User: How can an antibody grip a surface where greasy side chains lie among charged and polar ones, covering the first without stranding the second? My target is a staphylococcal nuclease homologue from Burkholderiales, and the binder is an antibody Fv, numbered sequentially along each chain.

Target: MLSATLLCLVVGISDGDTLTARCGQPGAYEQVKVRIHTIDAPERKQPFGNRSRESLSELCFQQQARIQHLDTDRYGRTVASVECRGKDVAQHQVSTGMAWENMRRDAVTP

Starting design: VH: EVKLEESGGGLVQPGGSMKLSCVASGFTFTNYMMNWVRQSPEKGLEWVAEIISLTGLIVTYYAESVKGRFTISSDKSKRSVYLQMNNLRAEDTGIYFCSLIGKIGDYWGQGTLVTVSS VL: QAVVTQESALTTSPGETVTLTCRSSTGAITDDDVVNWVQEKPDHLFTGLIGGTYHRFPGVPARFSGSLIGDKAALTITGAQTDDEAIYFCALLIGDHWVFGGGTKLTVL

Here is the predicted structure of the unmutated complex.
Amino acid sequence: MLSATLLCLVVGISDGDTLTARCGQPGAYEQVKVRIHTIDAPERKQPFGNRSRESLSELCFQQQARIQHLDTDRYGRTVASVECRGKDVAQHQVSTGMAWENMRRDAVTP
Amino acid sequence: EVKLEESGGGLVQPGGSMKLSCVASGFTFTNYMMNWVRQSPEKGLEWVAEIISLTGLIVTYYAESVKGRFTISSDKSKRSVYLQMNNLRAEDTGIYFCSLIGKIGDYWGQGTLVTVSS
Amino acid sequence: QAVVTQESALTTSPGETVTLTCRSSTGAITDDDVVNWVQEKPDHLFTGLIGGTYHRFPGVPARFSGSLIGDKAALTITGAQTDDEAIYFCALLIGDHWVFGGGTKLTVL
Repeated sequence: MLSATLLCLVVGISDGDTLTARCGQPGAYEQVKVRIHTIDAPERKQPFGNRSRESLSELCFQQQARIQHLDTDRYGRTVASVECRGKDVAQHQVSTGMAWENMRRDAVTP
Repeated sequence: EVKLEESGGGLVQPGGSMKLSCVASGFTFTNYMMNWVRQSPEKGLEWVAEIISLTGLIVTYYAESVKGRFTISSDKSKRSVYLQMNNLRAEDTGIYFCSLIGKIGDYWGQGTLVTVSS
Repeated sequence: QAVVTQESALTTSPGETVTLTCRSSTGAITDDDVVNWVQEKPDHLFTGLIGGTYHRFPGVPARFSGSLIGDKAALTITGAQTDDEAIYFCALLIGDHWVFGGGTKLTVL
């Protein structure tokens, strides 16, 4: 269901806007690759890419995350809002300068 | 000073059953990812099972070679994770380790030997 | 089914940089994969070093780093020490299963 909030354990960080989680819910528990909604982060090889990844890692790696599925892209990746340590991850990354806001996946922002 | 201690290993005949225990200390046992991994000369390290405990949810995974025969479970009040092994085969012989992956690190116990032999 | 392959043995000297690799039979290891690295010292003393391909666990010395190089995952020890002599395993998360490599015996001499 689109608005379902999953409880997950973050097991991998690819860059500052993408993580891998193992999530639990009836009938759908598995590893998911999550693109964090509304932000773009530098690629790991680009300027500040490593710092952006490390910021996400410090906040989320091996932490329980609340993940609200918003969309699935045409390649099957989950686009979601993510909360780690009680903080909205997109807001954290933008407010600390580790990512910029990208509203292009659009339709869910009030 | 996270410590993990496995127990319950020993000698068992093919077709028998055995239950392994892993007791954790020095760790707040709330949200965790625990694994059973076994080591043998023939196959090296082989992942066996995983239990992920989240607030309100328990999720388990099994290697294909043990699915249907082994059950991983936990008891938070005893800070313990268990591996119930049924219908044991010679190829299940090995040293069984529990490991805890969490915020504070990836910790392993000392192992408990399981020998499946006639 | 999936096989994870590591160098069987590597030799280095104190102060040198050494890189251990981890290859998957299922294809290139990319940022979509999750790789963990574990050190085994004598009497089955296992210590996790790296999780999530890049994340050094708390207490692991800064000389250990995880990365991707070409199609492989890599563990690099920058400035090897004699007490780094050990067996190093990678584990790759494929689907919902972990698959361990065969381990690399690192000799520091």

Expert: It needs matching shapes and partners for buried polar groups. Every structure and binding outcome here is computed, not measured. The starting design has no reliable placement on the target.

User: Do asparagine in place of heavy-chain Lys103 and glutamine in place of light-chain Asp32 improve binding?

Expert: No, predicted binding is worse. Each removes a charge, but neither design docks convincingly, so contacts cannot explain it.

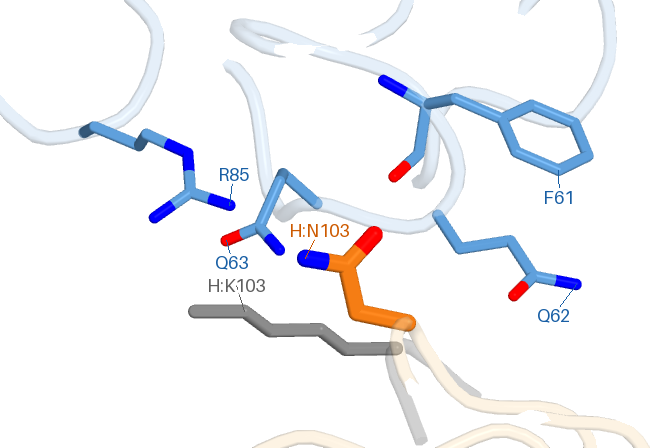
Asparagine in place of heavy-chain Lys103 near target Phe61, Gln62 and Gln63, with the old side chain gray, the new orange and target residues blue. These views use one predicted model apiece and draw its polar contacts as dashes; a bond that most other predictions lack is treated as absent in the text.

User: Is proline in place of light-chain Val34 neutral?

Expert: Yes, it is predicted to be neutral. A pose emerges with this CDR-L1 proline against target Val11, but the starting design remains the best so far.

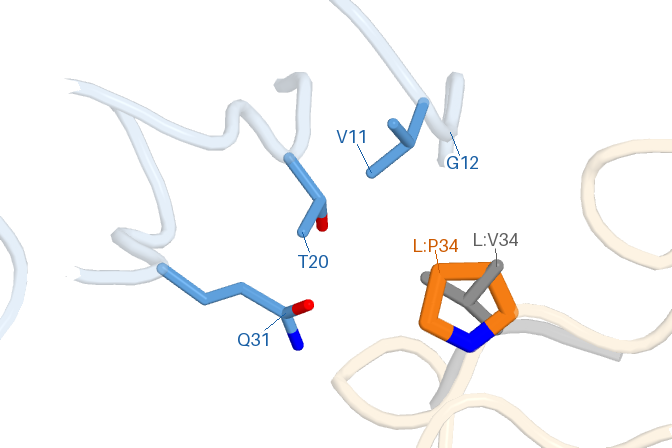
Proline in place of light-chain Val34, with target Val11, Gly12 and Thr20.

User: Is asparagine in place of heavy-chain Leu54 an improvement?

Expert: No, it is a predicted step backward. This CDR-H2 position becomes polar, but without a trustworthy pose the cause is unclear.

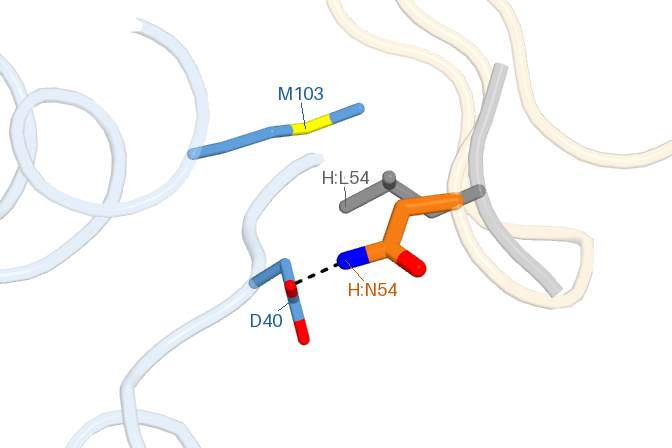
Asparagine in place of heavy-chain Leu54 near target Asp40 and Met103, with the old binder laid onto the new pose.

User: Would glutamine in place of heavy-chain Met33 bind less well?

Expert: No, it is expected to bind far better, making this the best design so far. The antibody now settles into position, with this CDR-H1 glutamine lying against target Leu9 and hydrogen-bonding to target Gln62. Similar in length to methionine, it adds an amide that may help fix the pose.

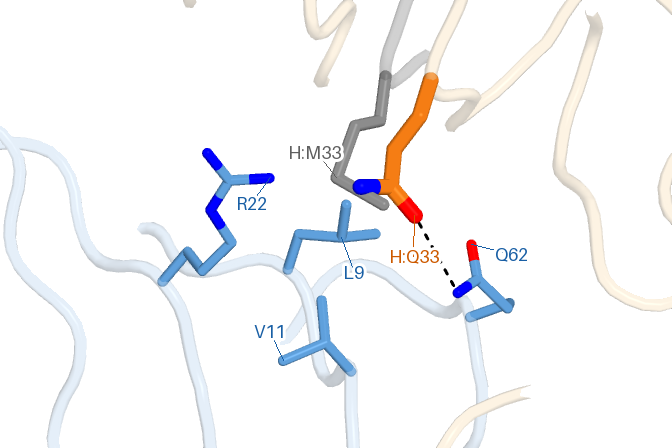
Glutamine in place of heavy-chain Met33, with target Leu9, Val11, Arg22 and Gln62.

User: How do proline in place of heavy-chain Glu50 and serine in place of light-chain Asp33 affect recognition?

Expert: Predicted recognition suffers greatly, and the pose becomes uncertain. Glu50 in CDR-H2 forms a salt bridge with target Arg22, which proline cannot, while Asp33 only grazes target Gln31. The lost bridge is the likelier cause, though neither replacement is tested alone.

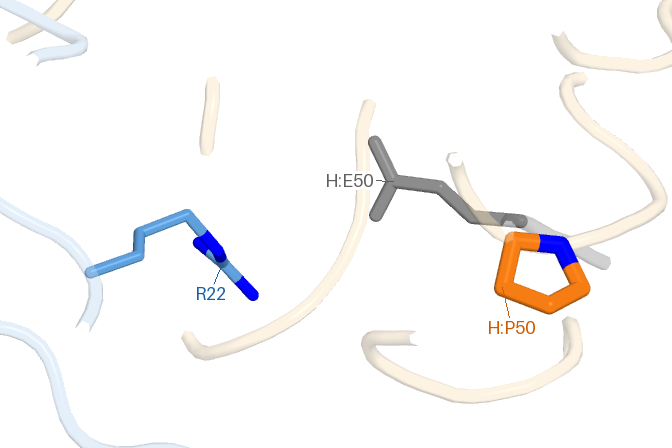
Proline in place of heavy-chain Glu50, with target Arg22.

User: Do isoleucine in place of heavy-chain Val59 and glutamate in place of light-chain Leu93 reduce affinity?

Expert: Yes, predicted affinity falls sharply, with no dependable docking. Val59 rests against target Tyr29, and Leu93 in CDR-L3 against target Arg22. Extra bulk or a partly buried charge could be responsible, even with an arginine nearby.

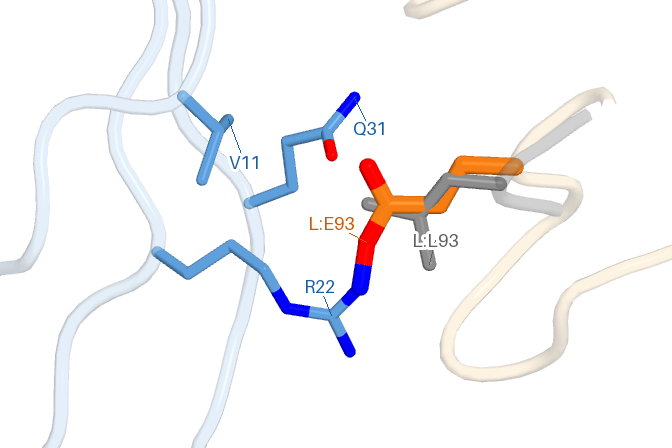
Glutamate in place of light-chain Leu93, with target Val11, Arg22 and Gln31.

User: Do serine in place of heavy-chain Leu54 and tyrosine in place of light-chain Asp32 strengthen binding?

Expert: No, modelled binding is far worse and the placement unreliable. Leu54 covers target Cys8, Leu9 and Gln64, while Asp32 has a salt bridge to target Lys33 and a backbone hydrogen bond to target Gln31. Serine offers little greasy surface and tyrosine no charge, so either could matter.

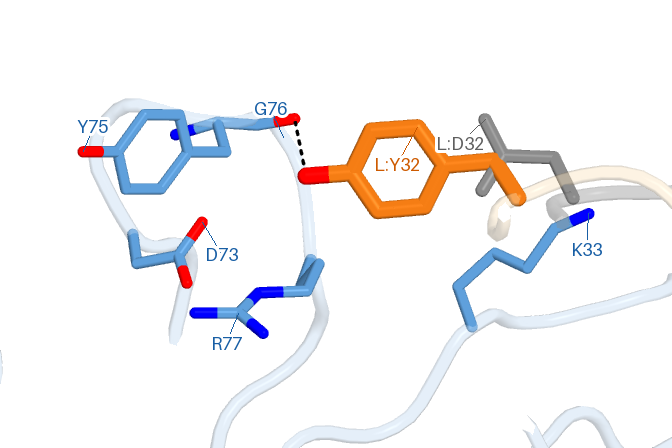
Tyrosine in place of light-chain Asp32, with target Lys33, Asp73, Tyr75 and Arg77.

User: Is valine in place of heavy-chain Leu57 a neutral change?

Expert: No, it is predicted to be highly detrimental, leaving no clear pose. This CDR-H2 leucine only brushes target Leu7, Gly24 and Tyr29, which hardly explains so large a loss. Valine's shorter reach or its branching beside the backbone may suit the loop poorly.

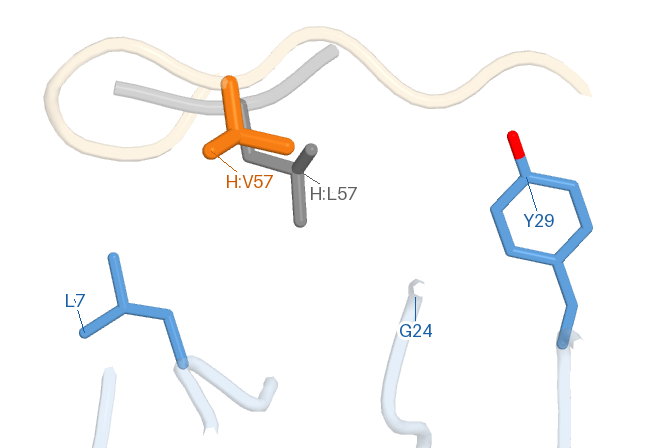
Valine in place of heavy-chain Leu57, with target Leu7, Gly24 and Tyr29.

User: Do phenylalanine in place of heavy-chain Val59 and tyrosine in place of light-chain Val34 beat the best design so far?

Expert: No, they are a large predicted step backward, and docking becomes doubtful. The valines touch target Tyr29 and Val11 respectively, and aromatic rings may overcrowd one or both spots.

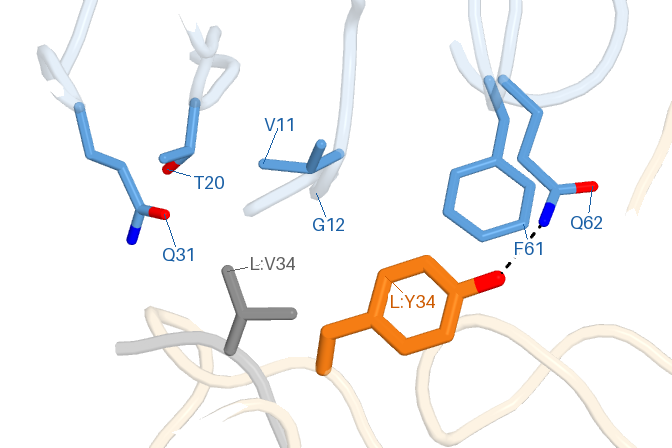
Tyrosine in place of light-chain Val34, with target Val11, Thr20, Phe61 and Gln62.

User: Would serine in place of heavy-chain Thr55 and tyrosine in place of heavy-chain Gly102 bind less well?

Expert: Yes, far less well in the predictions, without a settled pose. Thr55 makes a backbone hydrogen bond with target Gln64, which serine could in principle keep. Gly102 in CDR-H3 skims target Gln62 and may lack room for a ring, but the two effects cannot be separated.

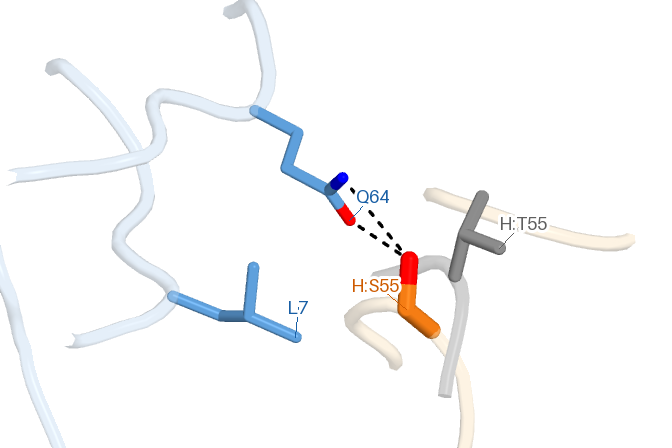
Serine in place of heavy-chain Thr55, with target Leu7 and Gln64.

User: What does arginine in place of light-chain Leu93 do to recognition?

Expert: Computed recognition suffers badly, and no credible pose remains. A positive charge replaces the leucine beside target Arg22, so repulsion is plausible. The design with glutamate here also loses, suggesting a preference for an uncharged side chain.

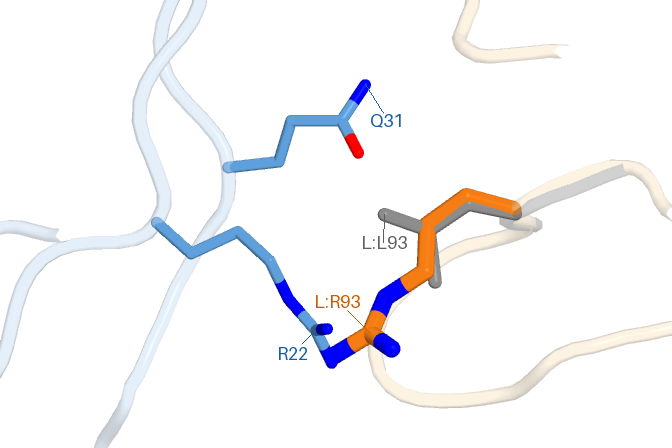
Arginine in place of light-chain Leu93 near target Arg22 and Gln31, with the variant laid onto the earlier design's pose.

User: Do glutamine in place of heavy-chain Leu57 and threonine in place of light-chain Asp96 lower affinity?

Expert: No, they raise predicted affinity, and both carry forward in the best design so far. Gln57 turns glancing contact into hydrogen bonds with the target backbone at Leu7 and Cys23, using length and an amide that valine lacks. Where Asp96 grazes target Arg22 and Tyr29, Thr96 makes a backbone hydrogen bond with Arg22. Contacts shift elsewhere too: light-chain Asp32 trades its hydrogen bond to target Gln31 for one to Ser14, and light-chain Tyr54 leaves target Arg44. Neither replacement can take sole credit.

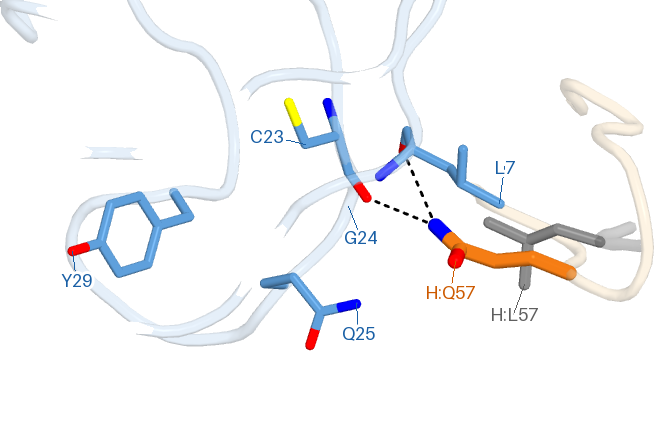
Glutamine in place of heavy-chain Leu57, with target Leu7, Cys23 and Gly24.

User: Do asparagine in place of heavy-chain Ile101 and histidine in place of light-chain Thr96 improve binding?

Expert: No, predicted binding stays about the same, so neither is kept. Asn101 turns a faint touch on target Gln62 into a backbone hydrogen bond, while His96 gives up the bond to target Arg22. Gains and losses may cancel.

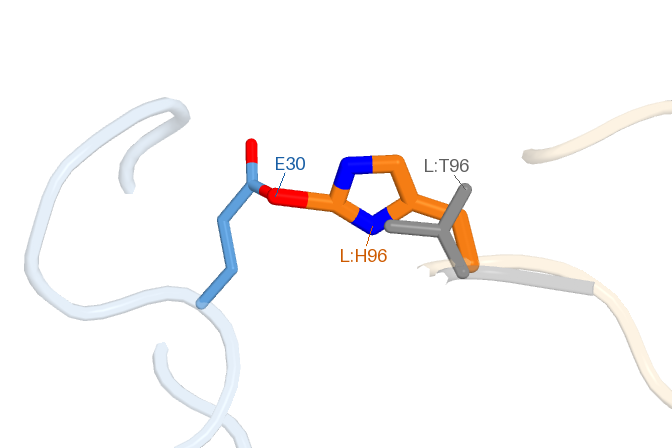
Histidine in place of light-chain Thr96 near target Glu30, with the old binder laid onto the new pose.

User: Are methionine in place of heavy-chain Gln33 and leucine in place of heavy-chain Ile101 neutral?

Expert: Yes, neutral by prediction, and neither is kept. Methionine loses the hydrogen bond to target Gln62 but touches target Leu9 and Val11, while Leu101 sits more closely against Gln62. Glutamine's amide is thus dispensable here, perhaps because other contacts now hold the pose.

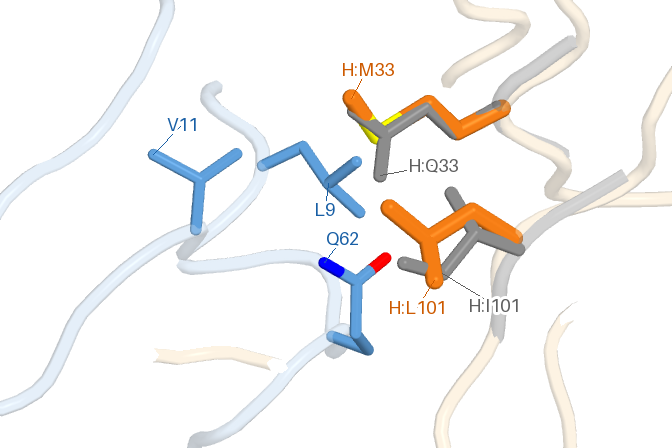
Methionine in place of heavy-chain Gln33 and leucine in place of heavy-chain Ile101, with target Leu9, Val11 and Gln62.

User: Are tyrosine in place of heavy-chain Thr55 and isoleucine in place of light-chain His55 an improvement?

Expert: No, they are a major predicted setback, with the placement in doubt. Thr55 hydrogen-bonds to target Gln64 through both backbone and side chain, and His55 in CDR-L2 leans on target Phe61. Tyrosine may misplace the hydroxyl, or isoleucine may miss the ring contact.

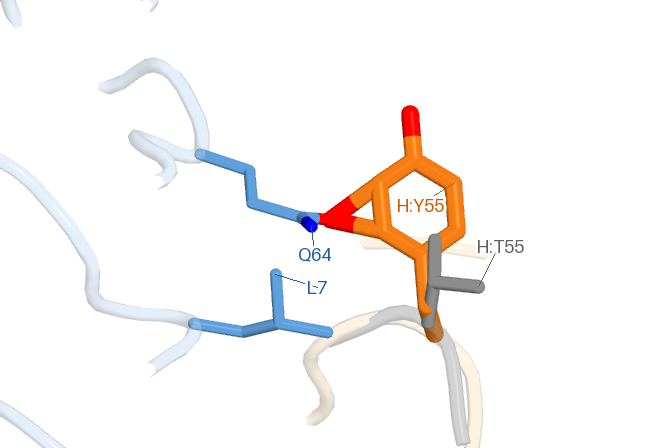
Tyrosine in place of heavy-chain Thr55, with target Leu7 and Gln64.

User: Would tyrosine in place of light-chain Phe57 bind less well?

Expert: No, it is expected to bind about as well, and phenylalanine stays. This CDR-L2 position goes from no lasting contact to brushing target Phe61, and light-chain Tyr54 returns to target Arg44, with no evident benefit.

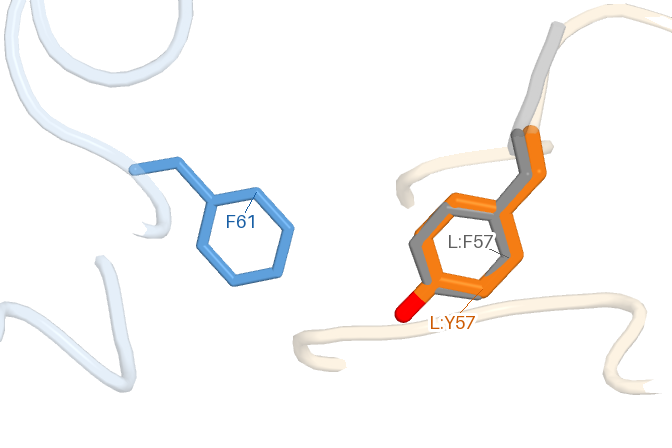
Tyrosine in place of light-chain Phe57, with target Phe61.

User: How do glutamine in place of heavy-chain Ile104 and tyrosine in place of light-chain Phe57 affect recognition?

Expert: Predicted recognition improves, and both are kept. Neither position holds a target contact before or after. Tyrosine alone is neutral, which points to Gln104 or the combination, perhaps through CDR-H3 shape. Light-chain Tyr54 regains target Arg44, but it does so in neutral designs too, so contacts leave the gain unexplained.

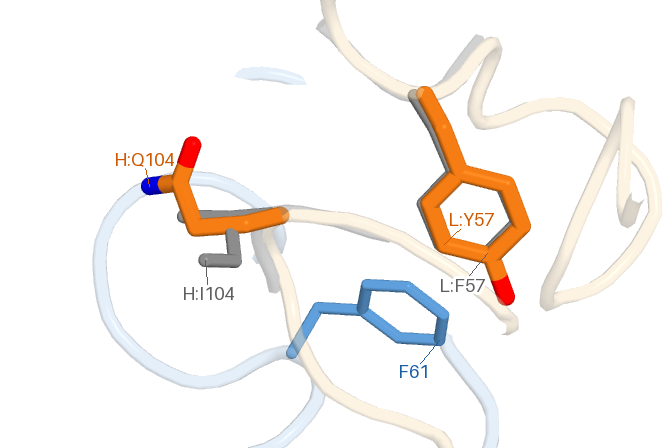
Tyrosine in place of light-chain Phe57 and glutamine in place of heavy-chain Ile104, with target Phe61.

User: Which design is best overall, and what does this target want?

Expert: That last design, with heavy-chain Gln33, Gln57 and Gln104 and light-chain Tyr57 and Thr96. It is predicted to bind far better than the start, with moderate confidence in the interface.

Final design: VH: EVKLEESGGGLVQPGGSMKLSCVASGFTFTNYQMNWVRQSPEKGLEWVAEIISLTGQIVTYYAESVKGRFTISSDKSKRSVYLQMNNLRAEDTGIYFCSLIGKQGDYWGQGTLVTVSS VL: QAVVTQESALTTSPGETVTLTCRSSTGAITDDDVVNWVQEKPDHLFTGLIGGTYHRYPGVPARFSGSLIGDKAALTITGAQTDDEAIYFCALLIGTHWVFGGGTKLTVL

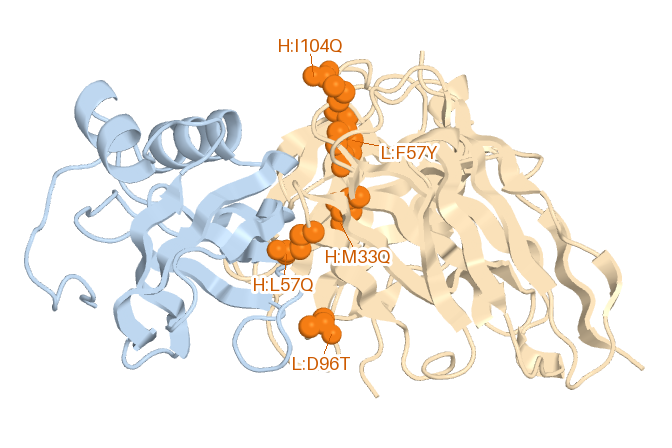
The final complex, with the target pale blue, the binder pale orange and side chains that differ from the start as orange spheres.

The predictions favor aliphatic cover for the target's strands: heavy-chain Ile52 and Leu54 over Leu9, and light-chain Val34 over Val11. They favor acidic partners for its basic residues, pairing heavy-chain Glu50 with Arg22, light-chain Asp31 with Arg44 and light-chain Asp32 with Lys33. Hydrogen bonds complete the fit, from heavy-chain Gln33, Thr55 and Gln57 to target Gln62, Gln64 and the Leu7 backbone, and from light-chain Thr96 to target Arg22.

They disfavor arginine at light-chain 93, valine at heavy-chain 57 and asparagine at heavy-chain 54. On the weaker evidence of paired replacements, they also argue against removing those acidic partners or putting aromatic rings at heavy-chain 55, 59 and 102 or light-chain 34.